# Substitutions in a minibinder against a DUF2808 protein

A tyrosine on one strand of the target, a DUF2808 domain-containing protein from Chroococcales, lies opposite the first helix of a 66-residue minibinder. Every structure here is computed, and so is every verdict on whether binding rises, falls or holds; nothing is measured.

Target sequence: MPTQNFRNLSIGLLIGFGLSSMTVVAQTNQQSEQIPKNCQELKEITTNQTHIRKKIDSVGRKNYNADFAVPAGEKFTSFKAVMLPENDATYGVTINLKYGDQSVSTALQKNVQMKRGETYTLPFQSSTEKQPYQVNFNISGANNNAYTISLMACK

Starting binder: QEELEQLLRIYNSLQERLEELMRDMEDDEDMSGEEREEMRIQMILIRRRMREIRMEYAYQRRQEQQ

In silico complex, binder last:
């Protein structure tokens, strides 16, 4: 049985720590939870949560965008977006960096063919010396498709 | 100091998103009732978050005066 490594399982609490698996007893198949020590998960600005589910509505409205705050006072060299789609589809992924001088740069713009339930990690970085204060995700795809997105900033 | 500026930037981003949602609701006569309700919920969440940021800003500003 593989070890849980740094998986923090608080068994003495509610019976159900929401580990990602019914396929595993109180431990186990949490390979998706390793956050590198030089990275931290950022928070989405509206919900203050690290993971946000978005759904592309019937008309593609901007409410499917997500913005993540970049902490002040730290210097990050790279970022990793993590997407978990709920549908087999091609998603158009555009990632924009917002800077304090009100300028914006596009750090990533590509179409990615994704399979439902598989995790996709998309690395990117600023093309300038400036540190962004916020990262904007604009995800396009078929109407009514959904995905969960999170973002790590790395030193 | 940079933390205060970050709070202001987040607040301004939320204000812009709120104004955009309000315009979309006014301009789109064909929006479904479900989509309109989702926008209203988003506006409630944004306003709540903006209040939280305003309170945090005031607290941090008082701490820097000491």
């Amino acid at each position: 049985m593989p070890t849980q490594n740094f998986r923090n399982l608080s068994i003495g609490l509610l019976i159900g720590f929401g580990l990602s698996s019914m396929t595993v007893v109180a431990q186990t198949n949490q390979q998706s939870e390793q956050i590198p020590k030089n990275c931290q998960e950022l928070k989405e600005i509206t919900t203050n949560q690290t993971h946000i589910r978005k759904k592309i509505d019937s008309v593609g409205r901007k409410n499917y965008n997500a913005d993540f705050a970049v902490p002040a006072g730290e210097k990050f060299t790279s970022f990793k977006a993590v997407m978990l789609p709920e549908n087999d589809a091609t998603y158009g992924v555009t990632i924009n960096l917002k800077y304090g001088d009100q300028s914006v740069s596009t750090a990533l713009q590509k179409n990615v063919q994704m399979k439902r339930g598989e995790t996709y990690t998309l690395p990117f970085q600023s093309s300038t010396e400036k540190q962004p204060y916020q990262v904007n995700f604009n995800i396009s795809g078929a109407n009514n498709n959904a995905y969960t997105i999170s973002l790590m900033a790395c030193k | 100091q940079e933390e205060l500026e970050q709070l202001l930037r987040i607040y301004n981003s939320l204000q812009e998103r709120l104004e955009e949602l309000m315009r979309d609701m006014e301009d789109d006569e064909d929006m479904s009732g479900e989509e309109r309700e989702e926008m209203r919920i988003q506006m409630i969440l944004i306003r709540r978050r903006m209040r939280e940021i305003r309170m945090e800003y005031a607290y941090q500003r008082r701490q820097e005066q000491q």

Each step makes substitutions in the binder and compares the result with the best design so far.

## Step 1: L45F

Problem: Is L45F harmful or helpful?

Solution: Harmful, the prediction suggests. Binder Leu45, in helix 2, only grazes target Thr46, and phenylalanine does no more. The binder settles in a different position, with its Glu35 now against target Ser58. These contacts do not explain the loss. The starting design is kept.

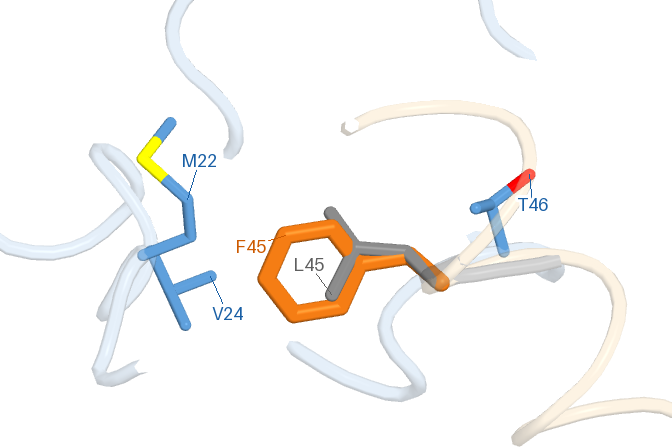
L45F near target Met22, Val24 and Thr46, with the old binder laid onto the new pose, the old side chain gray, the new one orange and target residues blue. Dashes in these pictures mark polar contacts in a single prediction; some don't hold up in repeat predictions, and the text doesn't count them.

## Step 2: Q6S, L14Q and L45A

Problem: How does binding shift, if at all, with Q6S, L14Q and L45A?

Solution: It is predicted to shift downward. In helix 1, Gln6 hydrogen-bonds to the backbone of target Val70 and Tyr133, whereas the shorter serine makes no lasting contact. Gln14 keeps leucine's contacts with target Ile45 and Thr46 and adds hydrogen bonds, while binder Ala45 remains peripheral. Binder Glu2 and Ile10 also let go of target Gly73 and Ala69, respectively. That end of the helix may have loosened, though no substitution can be singled out. None is kept.

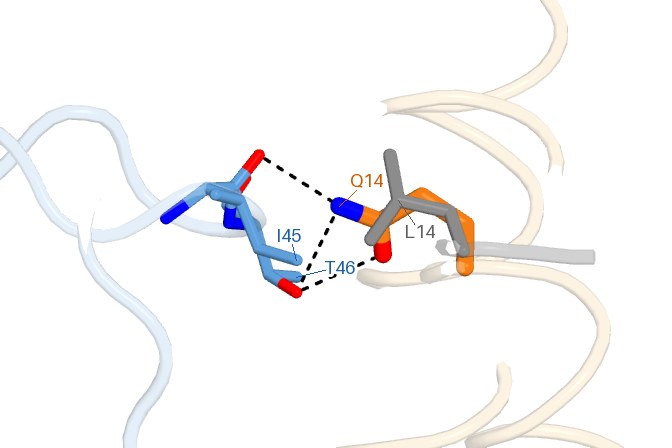
L14Q beside target Ile45 and Thr46.

## Step 3: R9L

Problem: Would you expect R9L to destabilise the complex?

Solution: No, predicted stability stays about the same. Leucine rests against target Tyr133 as arginine does, which suggests that this contact needs no positive charge. Binder Gln6 loses its hydrogen bond to that tyrosine's backbone at no evident cost. The starting design stays.

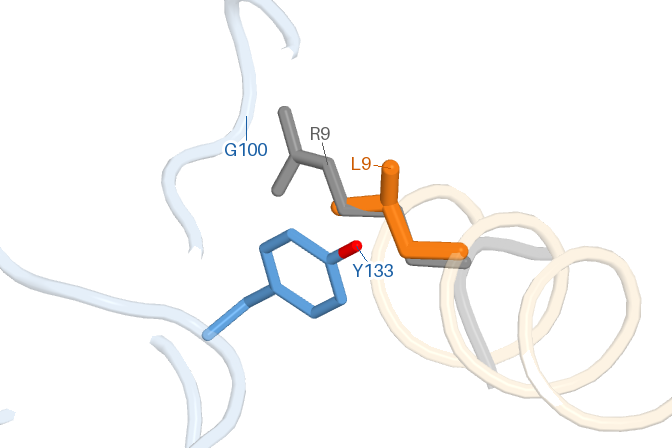
R9L beside target Gly100 and Tyr133.

## Step 4: Q6W

Problem: With Q6W as the only difference, would binding remain the same?

Solution: No, it is predicted to increase. Tryptophan gives up glutamine's hydrogen bond to target Tyr133 but keeps the one to the Val70 backbone, and it lies along target Ala69, Val70, Pro71 and Ala72. The indole ring probably suits this stretch because it can cover small nonpolar side chains while still donating a hydrogen bond. Q6W is carried forward in the new best design so far.

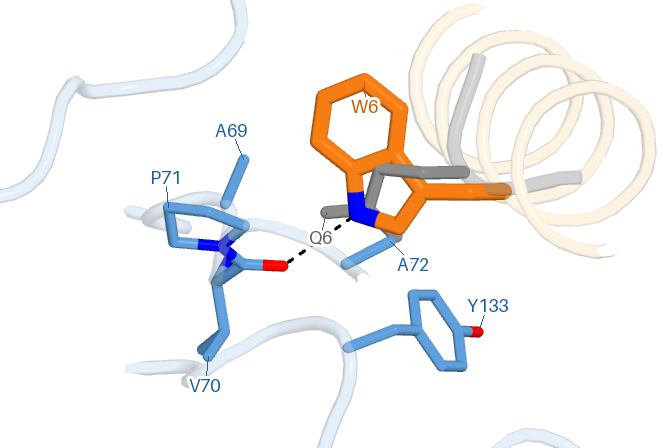
Q6W beside target Ala69, Val70, Pro71, Ala72 and Tyr133.

## Step 5: E35K

Problem: Should E35K be considered a gain-of-binding variant?

Solution: No, its predicted effect is neutral. Glu35, in helix 2, sits near the like charge of target Asp57. Lysine forms a salt bridge there and touches target Arg61, while binder Arg17 loses contact with target Ile45. Nearby Arg61, or the cost of shedding water, may offset the better charge pairing. E35K is not kept.

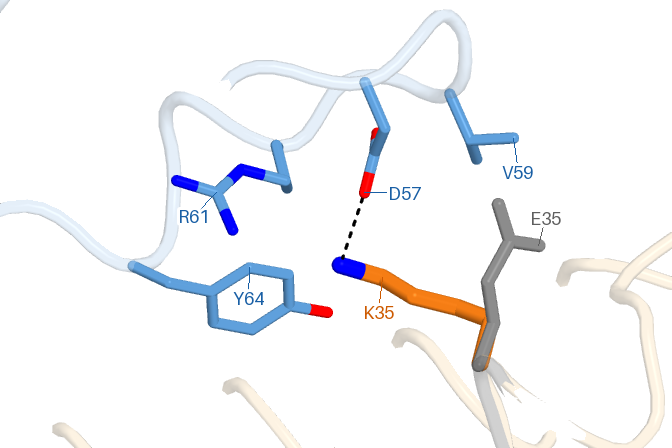
E35K among target Asp57, Val59, Arg61 and Tyr64.

## Step 6: R9L, M25W and D28Y

Problem: Is the variant with R9L, M25W and D28Y a stronger or weaker binder?

Solution: Neither, it is modelled as about on par. Leu9 reproduces the contacts that arginine now makes with target Gly100 and Tyr133. Neither methionine nor tryptophan at binder position 25 engages the target steadily. In the binder's loop, D28Y exchanges a salt bridge with target Lys62 for contact with Arg61. The added aromatic rings bring no net benefit, and the set is dropped.

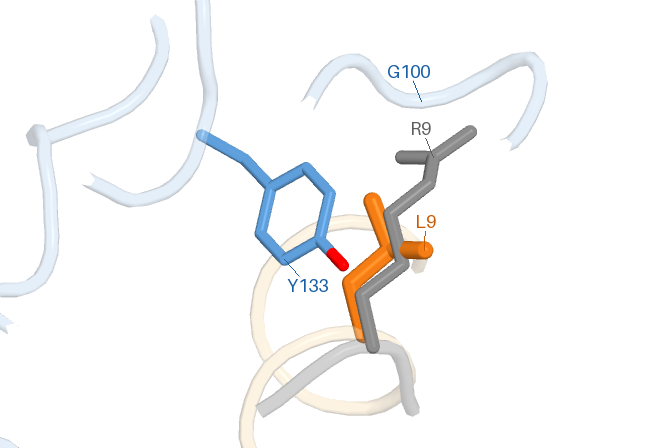
R9L next to target Gly100 and Tyr133.

## Step 7: E2K, I10T and I46M

Problem: Are E2K, I10T and I46M together harmful or helpful?

Solution: Very harmful, by prediction. E2K removes a contact with target Ala72. Ile10, in helix 1, spans target Ile45 and Tyr133, but the smaller, polar threonine reaches only Ile45. Met46, in helix 2, makes fuller contact with target Thr46. Meanwhile binder Arg17 loses target Glu44, Ile45 and Thr46 and approaches the like-charged Lys98. A weakened grip by helix 1 is a plausible cause, and all three substitutions are dropped.

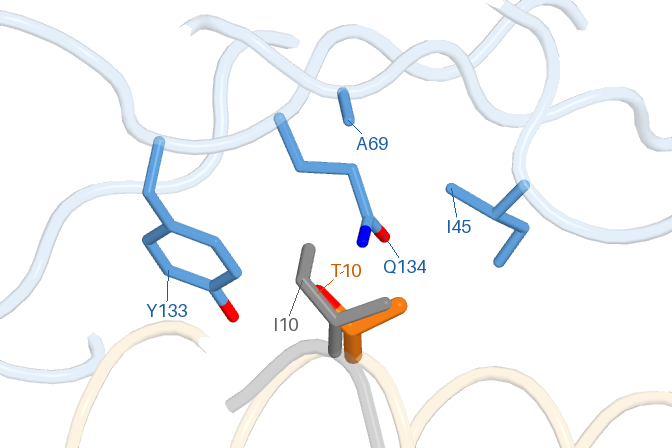
I10T among target Ile45, Ala69, Tyr133 and Gln134.

## Step 8: L14M, L21Q and D24Q

Problem: Which way does binding move, if at all, with L14M, L21Q and D24Q?

Solution: It moves sharply downward in the model. All three lie in helix 1. Met14 retains target Ile45 but loses Thr46, and binder Arg17 slips off Ile45. Gln21, like the leucine it replaces, has no stable partner, while Gln24 gains contact with target Arg61 and Lys62. Thinner coverage of the target's Ile45 loop may contribute, but the contacts hardly explain so large a drop. Nothing is carried forward.

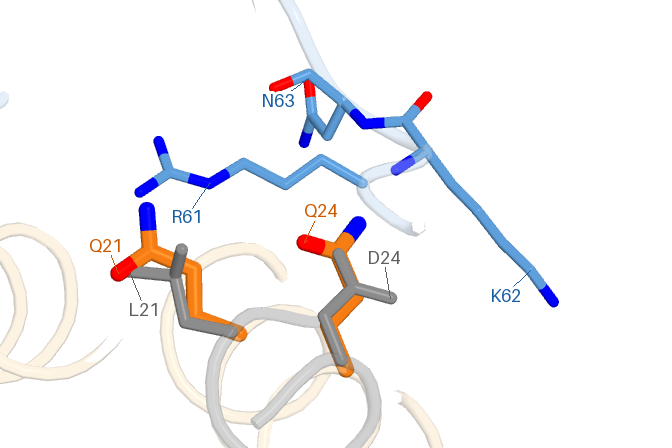
D24Q and L21Q near target Arg61, Lys62 and Asn63.

## Step 9: E3I, R9D and M25I

Problem: Would you expect E3I, R9D and M25I to destabilise the complex?

Solution: No, its stability is expected to hold. E3I gives up a faint contact with target Ala72, and binder position 25 stays unengaged. Asp9 loses target Gly100 but still meets Tyr133, which binder Trp6 now touches too. Binder Arg17 loses target Ile45. Even charge reversal at position 9 appears tolerable in this combination. The Q6W design stays.

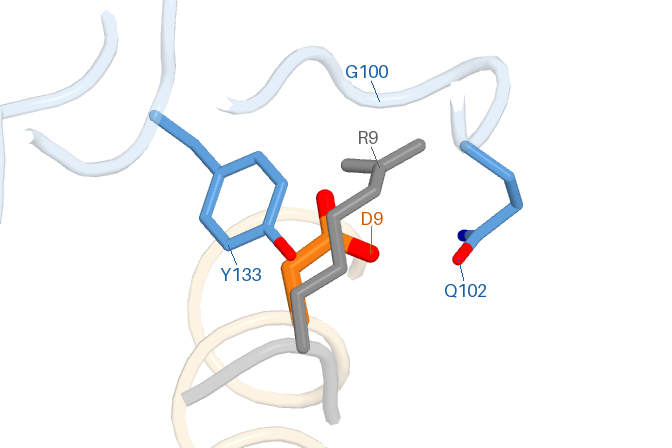
R9D near target Gly100, Gln102 and Tyr133.

## Step 10: R9L, R17K and I46L

Problem: If R9L, R17K and I46L were the only differences, would binding remain the same?

Solution: No, computed binding increases. Leu9 preserves the contacts with target Gly100 and Tyr133. In helix 1, Lys17 keeps arginine's salt bridge with target Asp67 and its contact with Ile45, gives up Glu44 and Thr46, and hydrogen-bonds to the Asn65 backbone. Binder Leu46 sits against target Thr46, which isoleucine only brushes.

Since R9L alone is neutral in step 3, the gain probably involves lysine's new polar partner, leucine's closer fit at position 46, or both. All three substitutions join Q6W in the best design so far.

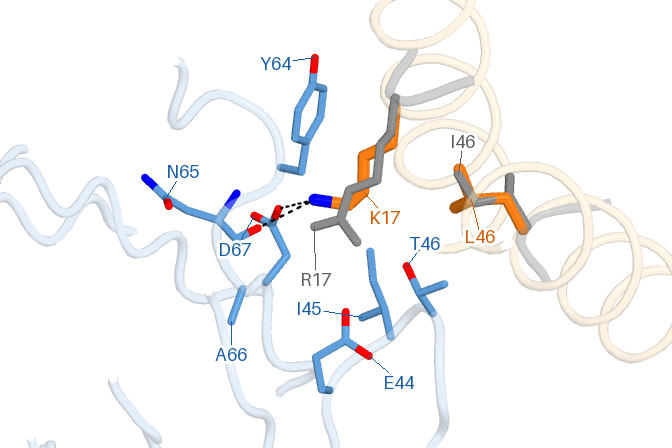
R17K and I46L near target Glu44, Ile45, Thr46, Tyr64, Asn65 and Asp67.

## Step 11: S13F, E20S and D24Y

Problem: Do S13F, E20S and D24Y make a gain-of-binding variant?

Solution: No, the predicted loss is large. Ser13, in helix 1, hydrogen-bonds to target Gln134; phenylalanine instead presses against target Ile45, Asp67 and Gln134. E20S removes a marginal contact with target Asn63. Asp24, now hydrogen-bonded to target Tyr64, becomes a tyrosine touching Lys62. The binder repositions, with its Trp6 and Ile10 leaving target Ala69 and its Lys17 leaving target Ile45. The added bulk may pry helix 1 from its seat. The set is discarded.

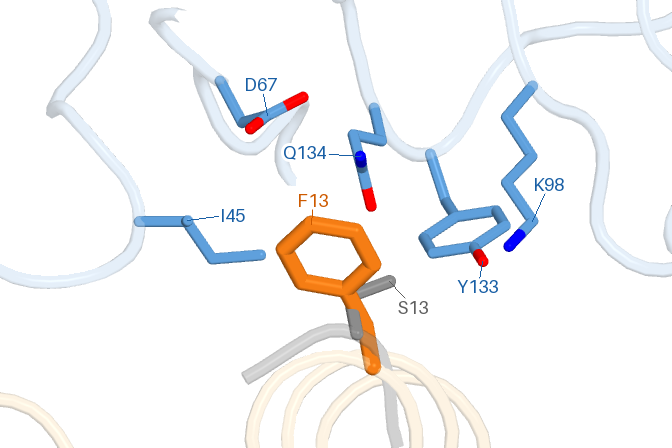
S13F among target Ile45, Asp67, Lys98, Tyr133 and Gln134.

## Step 12: E2K, L9I and D28G

Problem: Do E2K, L9I and D28G give a stronger or weaker binder?

Solution: A much weaker one, as modelled. Ile9 keeps target Tyr133 but loses Gly100, and neighbouring binder Ile10 parts from Tyr133. Lys2 and Gly28 give up only faint contacts with the target. Step 9 tolerates the loss of Gly100, so that is an unlikely explanation. As in step 7, E2K and separation of position 10 from Tyr133 accompany a large drop, though neither is isolated. None of the substitutions is kept.

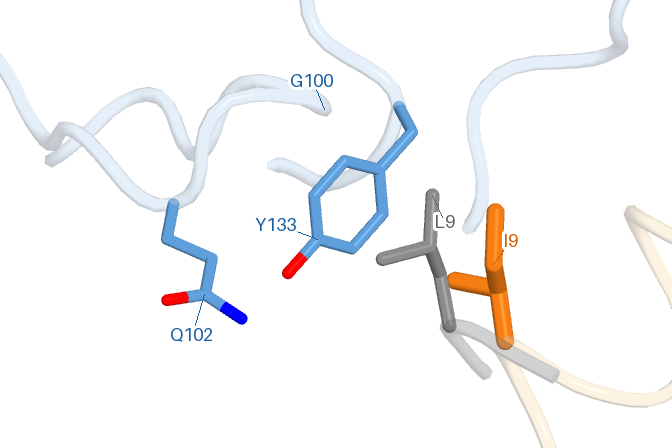
L9I near target Gly100, Gln102 and Tyr133.

## Step 13: E20D, L45F and R49K

Problem: Is combining E20D, L45F and R49K harmful or helpful?

Solution: Strongly harmful, according to the prediction. Binder Asp20 and Phe45 have no persistent target contact. Arg49, in helix 2, hydrogen-bonds to the backbone of target Ile45 and lies against Thr46 and Asn48; lysine makes only a hydrogen bond to Asn48. Binder Trp6 and Ile10 also lose packing against target Val70 and Ala69, respectively. Arginine's broad tip may suit this loop better, but L45F is unfavorable by itself and may share the blame. The step 10 design stays.

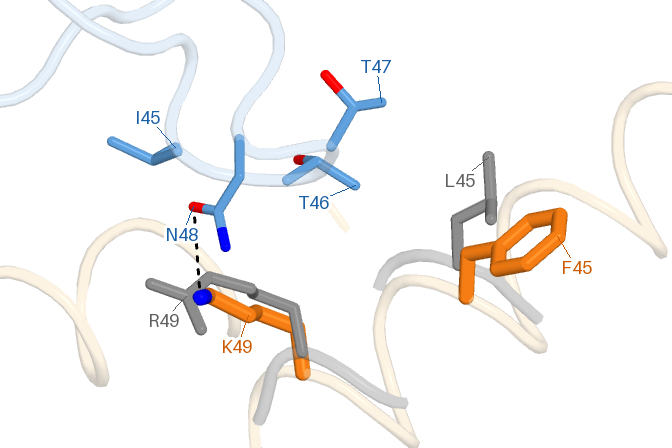
R49K and L45F near target Ile45, Thr46, Thr47 and Asn48.

## Step 14: E20N

Problem: How does binding shift, if at all, with E20N?

Solution: No real shift is predicted. Glu20 only skims target Asn63, and asparagine has no regular partner, so this position seems to contribute little. That hints that the losses in steps 11 and 13 arise mainly from the other substitutions. E20N is not kept.

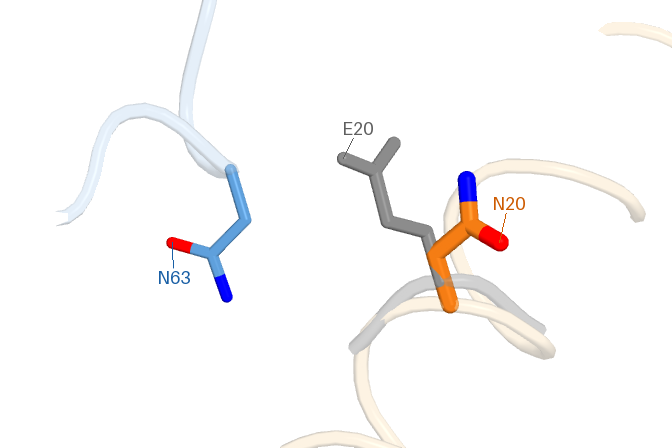
E20N near target Asn63.

## Step 15: L21V

Problem: Would you expect L21V to destabilise the complex?

Solution: No, computed stability is about unchanged. Binder Leu21 now lies against target Tyr64, whereas the shorter valine meets Asn63. The binder adjusts its placement, and its Glu35 stops leaning on target Asp57. This part of the interface apparently accepts a smaller nonpolar residue. Leucine is retained.

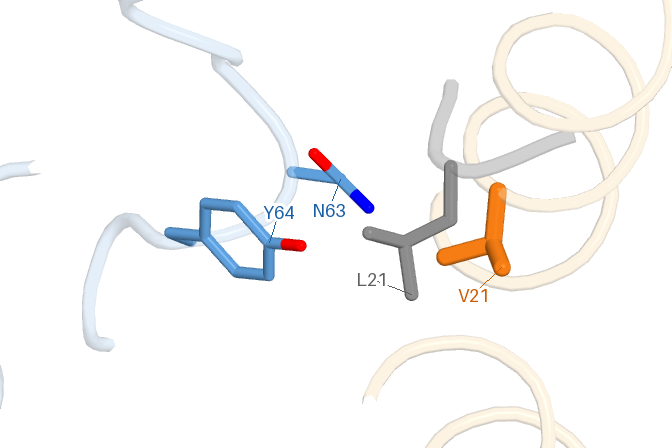
L21V beside target Asn63 and Tyr64.

## Step 16: E2Q, I10F and L21M

Problem: With only E2Q, I10F and L21M changed, would binding remain the same?

Solution: No, it is predicted to decrease greatly. Gln2 gains contact with target Ala72 and a hydrogen bond to the Gly73 backbone, and Met21 keeps target Tyr64. Phe10 holds target Ala69 and Tyr133 but loses Ile45. Binder Trp6 leaves target Ala69, and binder Lys17 leaves target Ile45. The ring at position 10 may be too bulky for its neighbours to stay seated, although it is not tested alone. The set is dropped.

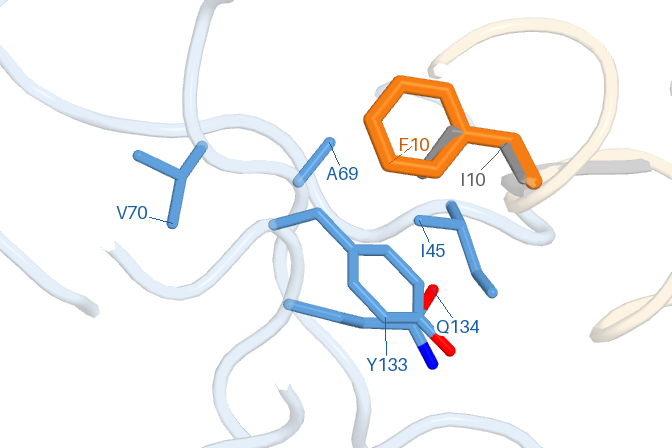
I10F among target Ile45, Ala69, Val70, Tyr133 and Gln134.

## The final design

The best design overall comes from step 10 and carries Q6W, R9L, R17K and I46L. It is predicted to bind better than the start, with a confidently modelled interface.

Final binder: QEELEWLLLIYNSLQEKLEELMRDMEDDEDMSGEEREEMRIQMILLRRRMREIRMEYAYQRRQEQQ

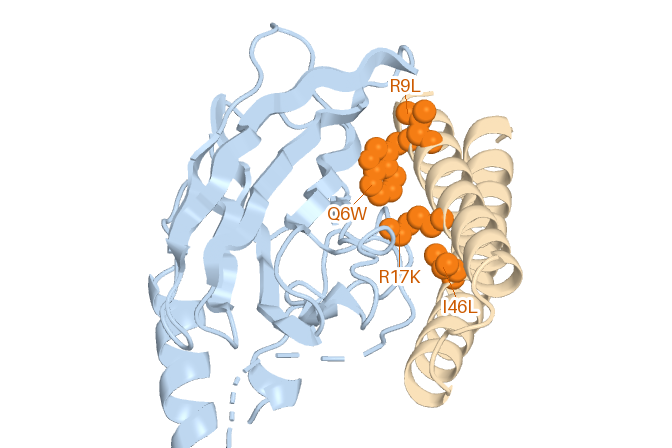
The final complex, with the target pale blue, the binder pale orange and side chains that differ from the start shown as orange spheres.

## What this target wants from a binder

The predictions favor a helix 1 with tryptophan at position 6, covering target Ala69 through Ala72 and hydrogen-bonding to the Val70 backbone. This is the only gain traced to a single substitution.

Evidence from combined substitutions favors isoleucine at binder position 10, between target Ile45, Ala69 and Tyr133, and a small polar serine at 13, facing target Gln134. Leucine at 14 and lysine at 17 both cover target Ile45, and the lysine also pairs with Asp67. Binder Asp24 hydrogen-bonds to target Tyr64. In helix 2, the favored residues are leucine at 46, against target Thr46, and arginine at 49, along the same target loop.

Binder positions 9, 20, 21, 25 and 35 each accept some replacements with little predicted effect. The predictions argue against phenylalanine at binder position 45 and, less conclusively, against lysine at 2 or 49, threonine or phenylalanine at 10, and larger side chains at 13 and 24. New contacts are no guarantee of predicted improvement, especially when helix 1 loses its hold on target Ile45, Ala69 or Tyr133.